Side-chain substitutions in a nanobody designed against PTS cellobiose transporter subunit IIA

The target is PTS cellobiose transporter subunit IIA from Erysipelotrichaceae.

Target sequence: MLEIHSGDARTFAFQALQYAKKNDPEKARQMMEQSGQALLEAHQAQTALLSAEADGQNPEINVLLIHAQDHLMTSMLAQEMIGEMMEMYEQFNTHDKEEEQ

Starting nanobody, numbered sequentially and not by an antibody scheme: DVQLVESGGGLVQAGGSLRLSCAASGFIGGVILEYWGRQAPGKGREWVSGILWRSYGTAYASSVKGRFTISRDNAKNTLYLQMNNLKPEDTALYYCARETDLLLGEFDYWGQGTQVTVSS

Modelled complex:
């Protein structure tokens, strides 16, 4: 669950970047919204683990769980970085249109 | 000082509506996401709804989807939760949280909460 949702978030973010490269900001925004939903669903799963620990239930910690948490953190960073890249492509595409005038 | 202050709770009959607010102050730097949680008496904390700062992507716990709407006013630095068609099981202390640290996914800041009580 946690790794699947964070993986979807990364995939949708990269799709958003591809649409931004093709100067399709509406599709790019739609993909980033889907990325955001997947990321928040992964965060919800992480919060359930933290709540269980706070209630005295200590979930088994193993390499797969640690990997899943790392995957969530790297997917959050990737989504933020892609957002910045999308802003750069929007500025670049505006410049190209002004040059054509 | 960094603060998150919830307001808008109260007593409401089943089927009613409330709008919660979470005012943030004193924050410097990037915000990744914000969310609402709740804790009913004698129960653990429950994630209710979240919103990403950059993309405004939203998600909801299945128990509130379709009834609750999270939103954000960046000019006022305020997070909202519109709660419609309230049920007695929605009775809880509602709190907002803000995450600014990507490592470990821990919640950096929490409000004190606002009580919502839904009568039958």

All structures and effects described here come from computation, not from experiment.

The paired L52E and G105K substitutions reduce predicted affinity relative to the starting design, which remains the current lead. In the binder's CDR2 loop, L52 rests against target G36, L39 and L40, while G105 in CDR3 has no steady contact. The variant cannot be placed on the target with confidence. A carboxylate probably suits that nonpolar helical patch poorly, although the two changes are not separated.

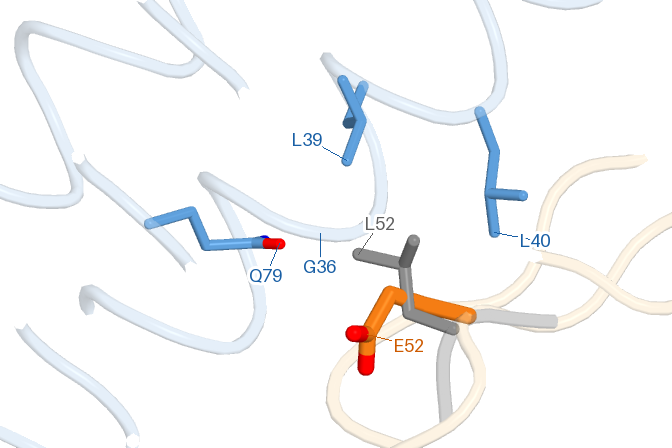
L52E near target G36, L39, L40 and Q79, with the old side chain gray, the new one orange and target residues blue. In every panel, a dashed line is a polar contact in that particular model; some don't hold up in repeat predictions, and the text doesn't count them.

Variant G50I with E99L behaves in the model as a compromised binder. Binder G50 in CDR2 grazes target L40, and E99 in CDR3 hydrogen bonds to target H43; after substitution, no reliable pose emerges. Leucine cannot supply that hydrogen bond, and isoleucine may crowd a space that accommodates glycine. Either could account for the loss.

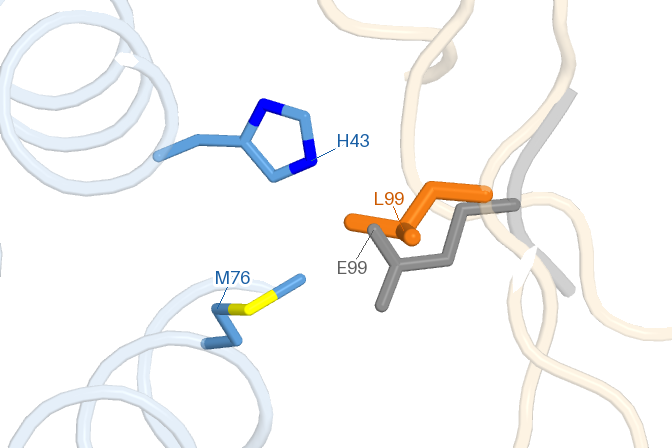
E99L near target H43 and M76, with the variant laid onto the earlier design's pose.

Taken alone, the G57L variant is predicted to bind less tightly than the current lead. G57 in CDR2 lies just within reach of target E33, G36 and L40, and with leucine there the binding geometry becomes uncertain. The loop may pass too close to the helix for a large side chain, or may need a backbone conformation that favors glycine.

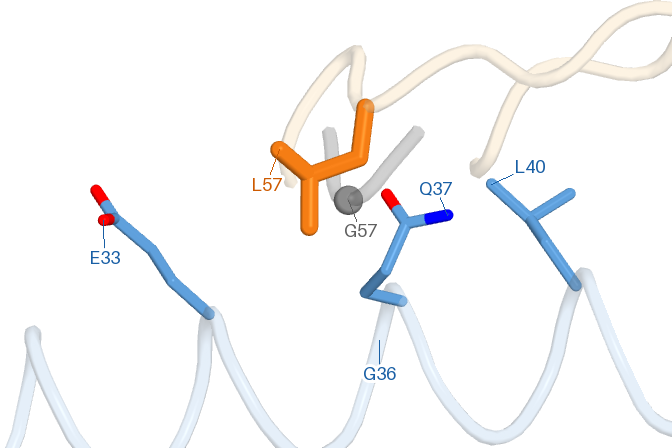
G57L beside target E33, G36, Q37 and L40.

Modelled binding under R54Q is impaired. R54 in CDR2 lies against target G83 and forms salt bridges with target E84 and E87. Glutamine is still polar but has no charge to pair with those acids. The variant has no dependable pose, so it is unclear whether the lost charge or the fit of glutamine itself is responsible.

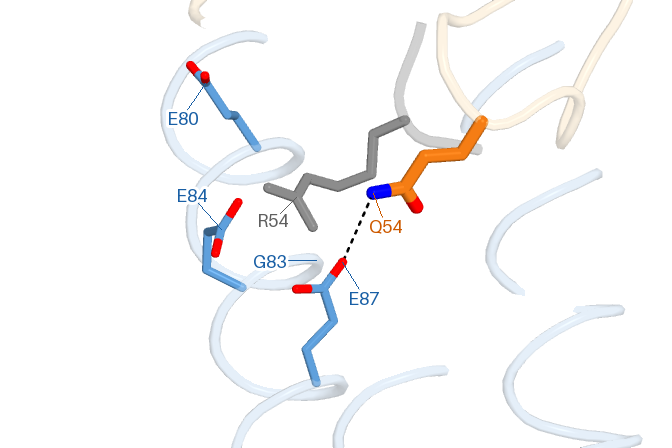
R54Q beside target E80, G83, E84 and E87.

R54G is predicted to make the nanobody bind the target worse. Glycine removes the entire side chain that reaches target G83, E84 and E87, and no well-defined complex results. A plausible reading is that it offers no replacement contact while also loosening the loop.

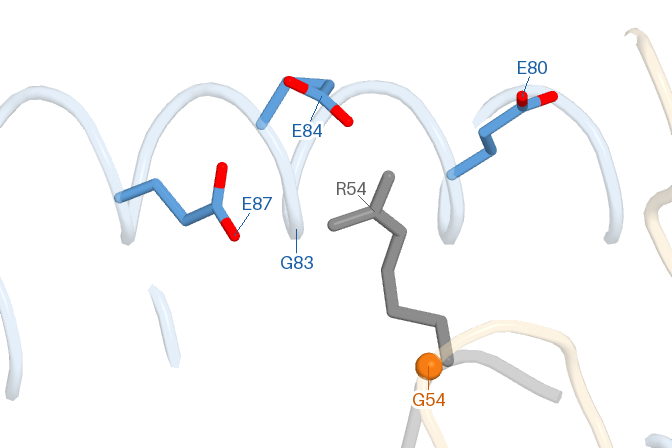
R54G with target E80, G83, E84 and E87.

The R54H variant's affinity is estimated to be close to that of the current lead, which keeps its arginine. Histidine gives up the salt bridges and the contact with target G83, settling instead against target E80. The ion pairs therefore appear dispensable when another side chain finds a suitable contact on this helix.

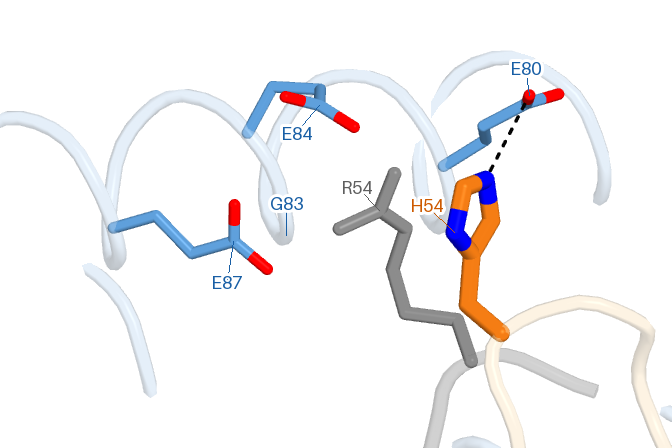
R54H near target E80, G83, E84 and E87.

The L52N substitution reduces computed affinity. Asparagine is close to leucine in size, but it offers a polar amide to target G36, L39 and L40, and the binder no longer takes a clear position. Together with the earlier glutamate variant, this suggests that the patch prefers a hydrocarbon partner.

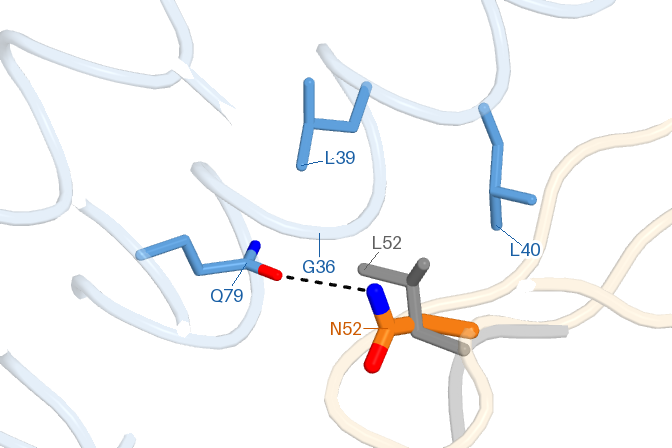
L52N beside target G36, L39, L40 and Q79.

Variant L102Q behaves in the model as a binder equivalent to the current lead and is not adopted. L102 in CDR3 leans on target M76, L77 and E80, whereas glutamine has no steady partner. The contacts do not explain why losing this packing costs so little.

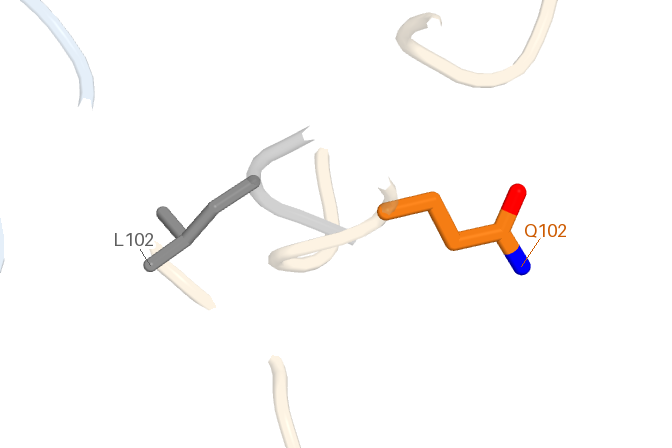
L102Q, with the old binder laid onto the new pose.

Taken together, Y35P and E99D are expected to give weaker binding than the current lead. Both positions face target H43: binder Y35 in CDR1 lies against it, and binder E99 hydrogen bonds to it. The variant yields no trustworthy pose. Proline removes the aromatic ring and may distort the backbone, while aspartate keeps the charge but may fall short of the histidine.

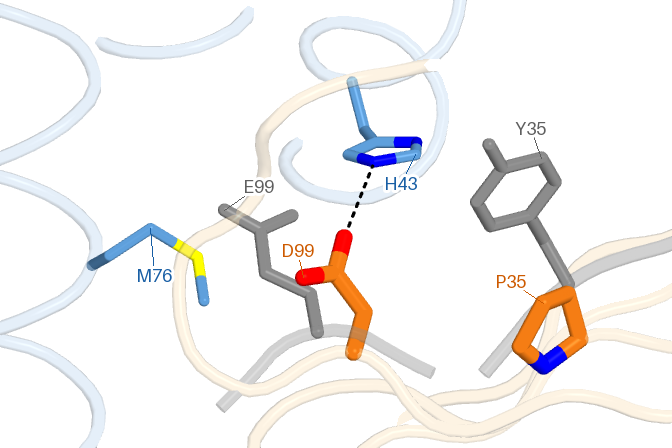
E99D and Y35P near target H43 and M76.

Predicted binding under I32N with L33T is impaired. These CDR1 residues make nonpolar contacts, I32 with target M76 and L33 with target H43, and the substituted binder cannot be positioned reliably. Making both side chains more polar probably weakens this packing, though the share of each is unknown.

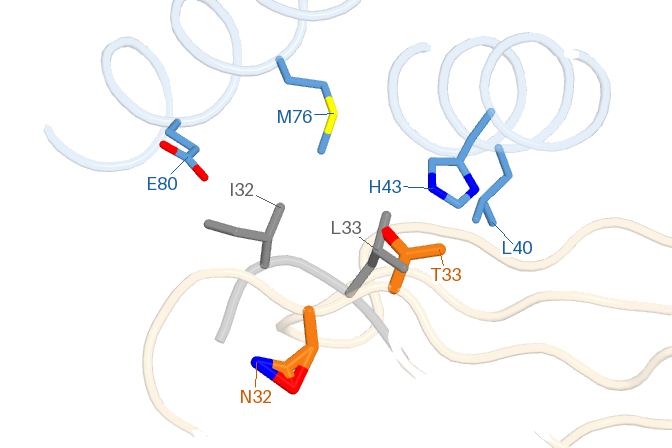
L33T and I32N with target L40, H43, M76 and E80.

R54N is predicted to make the nanobody bind better, and this variant becomes the current lead. Arginine's contacts with target G83, E84 and E87 give way to a hydrogen bond from asparagine to target Q79. Glutamine carries the same amide yet fares worse, so reach seems to matter. A short side chain may present its polar group in a suitable place with little loss of freedom, whereas exposed salt bridges often gain little in competition with water.

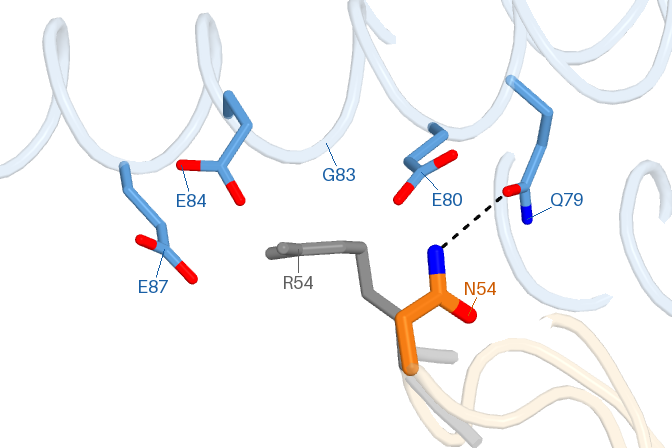
R54N beside target Q79, E80, G83, E84 and E87.

The affinity of the variant combining G57R and L102S is estimated to be far lower than that of the current lead. In that lead, binder G57 skims target E33, G36, Q37 and L40, and binder L102 now only brushes target M73. No convincing pose survives the substitutions. Crowding by arginine would agree with the G57L result, but a contribution from serine cannot be excluded.

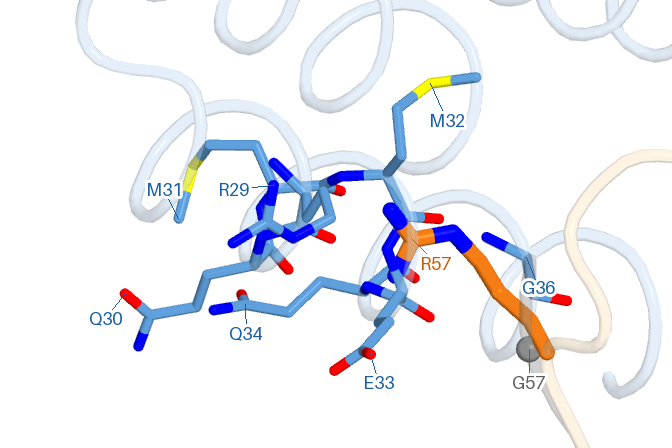
G57R near target R29, M32, E33 and G36, with the variant laid onto the earlier design's pose.

The G57P substitution greatly reduces predicted affinity. Glycine's light contact with the target helix around G36 is replaced by no definable arrangement. Proline is compact but tightly restricts the backbone, so this result adds to the inference that position 57 needs glycine's conformational freedom, its small size, or both.

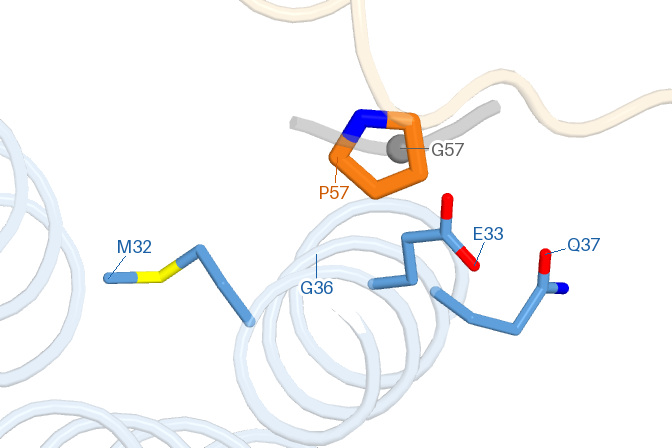
G57P beside target M32, E33, G36 and Q37.

Variant N54G with Y56W behaves in the model as a severely compromised binder. In the current lead's CDR2, N54 hydrogen bonds to target Q79 and Y56 rests on target M32; the variant's placement is uncertain. Glycine removes the bonding amide and is also unfavorable here in the starting design, which makes it a likely contributor. The effect of tryptophan cannot be read from this pair.

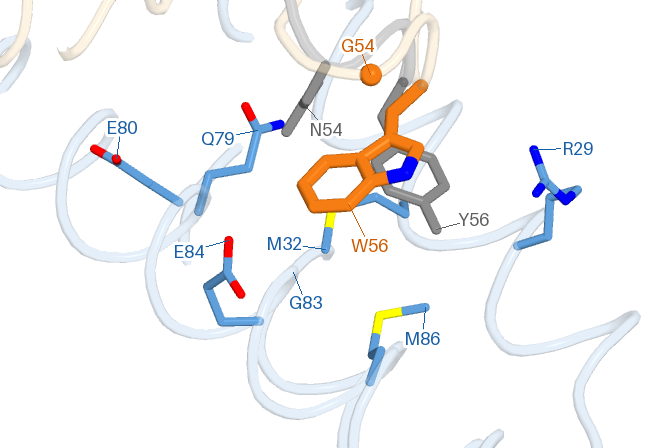
Y56W and N54G near target R29, M32, Q79, E80, G83 and M86.

Taken together, G50M and A59V are predicted to leave the nanobody binding far less tightly than the current lead. Both small CDR2 residues face target L40, G50 at the edge of contact and A59 directly against it. With both enlarged, no credible complex forms. As with the variant containing G50I, added bulk may prevent a close approach to the helix.

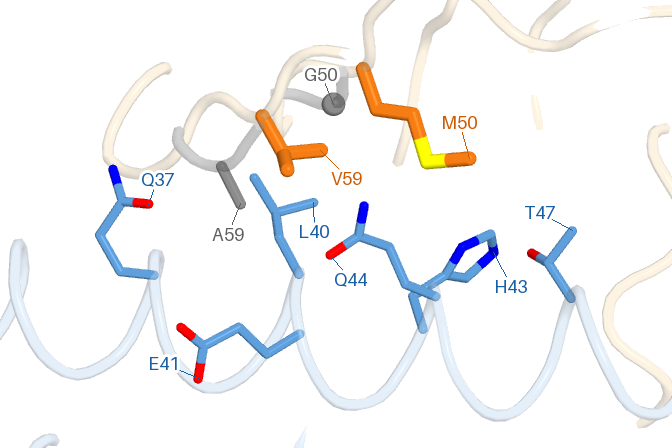
A59V and G50M with target Q37, L40, E41, H43, Q44 and T47.

Computed binding under Y35S with L102H is strongly impaired. Serine removes the ring that lies against target H43, histidine replaces a leucine in marginal contact with target M73, and the pose is left unresolved. Since position 102 tolerates glutamine in the starting design, loss of the tyrosine is the likelier cause, though it is not isolated.

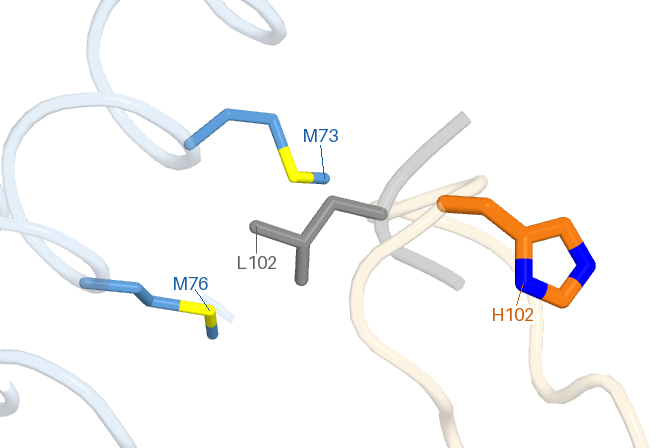
L102H near target M73 and M76, with the variant laid onto the earlier design's pose.

S55G and D101S together are predicted to make the nanobody bind better, and both join N54 in the current lead. Neither position 55 in CDR2 nor position 101 in CDR3 holds a steady target contact before or after, but binder Y56 gains packing against target R29. The benefit is presumably indirect. Glycine may let CDR2 settle differently, or removing a negative charge may suit an acidic target; the contacts do not decide between these readings.

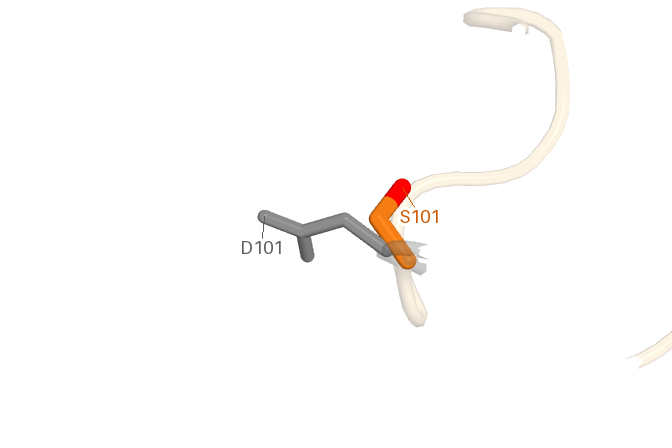
D101S in the binder.

The affinity of the variant combining Y56W and L104D is estimated to be higher than that of the current lead, and both substitutions are carried forward. Binder Y56 touches target R29, M32 and M86 and has a backbone hydrogen bond with target Q79. Tryptophan keeps the M32 contact and spreads over target Q79, E80 and G83, where the absence of a side chain on glycine may leave room for a broad ring. In CDR3, L104 only grazes target Q46, L50 and Q69, and aspartate has no steady contact.

The pose also shifts. Binder I32 gains target L72 and M73, and binder N54 hydrogen bonds to the backbone of target M76. In exchange, target H43 loses its packing with binder L33 and Y35 and its hydrogen bond with framework residue W47. The gain belongs to the pair of substitutions and may arise partly from this rearrangement.

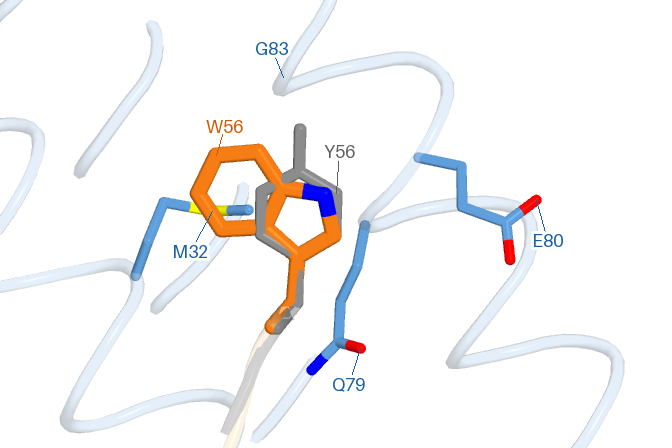
Y56W with target M32, Q79, E80 and G83, the old binder laid onto the new pose.

The W56S substitution sharply reduces predicted affinity, so tryptophan stays. Serine still touches target M32 and hydrogen bonds to target Q79, but no longer covers E80 and G83. The pose shifts again: binder L33, Y35 and W47 recover target H43, while binder I32 loses target L72 and M73 and binder L52 loses target M76. A large ring at position 56 thus appears to support the more favorable pose, and a small hydrogen-bonding group does not replace it.

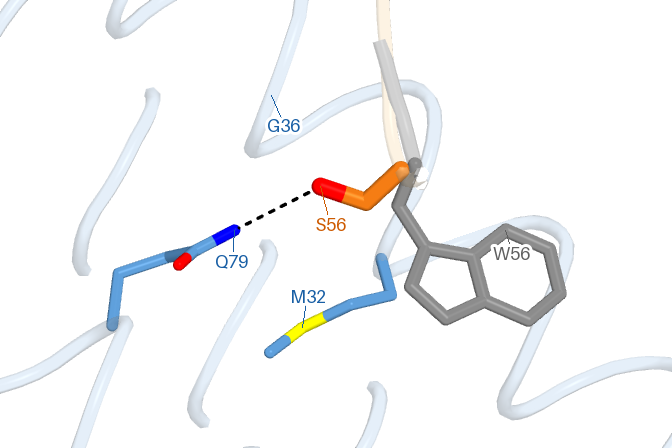
W56S with target M32, G36 and Q79, the old binder laid onto the new pose.

The best design overall carries R54N, S55G, Y56W, D101S and L104D. It is predicted to bind far better than the starting nanobody, and its interface is modelled with confidence.

Final sequence: DVQLVESGGGLVQAGGSLRLSCAASGFIGGVILEYWGRQAPGKGREWVSGILWNGWGTAYASSVKGRFTISRDNAKNTLYLQMNNLKPEDTALYYCARETSLLDGEFDYWGQGTQVTVSS

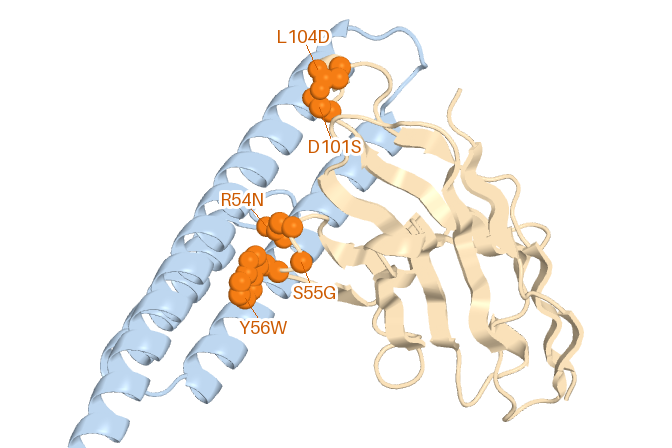
The whole final complex, with the target pale blue, the binder pale orange and side chains that differ from the start as orange spheres.

On this helical surface, the predictions favor a closely fitting CDR2 with a nonpolar residue, a short amide and a broad aromatic ring. Binder L52 meets target L40 and M76, binder N54 hydrogen bonds to target Q79 and the M76 backbone, and binder W56 covers target M32, Q79, E80 and G83. Small residues are favored around them: glycine at 50 and 57, and alanine at 59 against target Q37 and L40. In CDR1, hydrophobic I32 fits against target Q69, L72, M73 and M76.

CDR3 supplies much of the remaining modelled interface. Its E99 hydrogen bonds to target H43 and Q69, and the backbone at T100 and L102 also bonds to Q69. Its nonpolar L102, L103 and F107 together cover target T47, N62, L65, I66 and Q69. From the framework, W47 rests on target Q44 and K65 pairs with target E41. Several of these positions are never varied, so their preferences are inferred from the structure alone.

The predictions disfavor polar or charged residues at binder position 52, glycine or glutamine at 54, serine at 56, and bulk or proline at 57. On the weaker evidence of paired substitutions, they also disfavor enlarging 50 and 59, making 32 and 33 polar, and replacing Y35 or E99. Overall they favor close packing and well-placed short hydrogen-bonding side chains over salt bridges to target E84 and E87.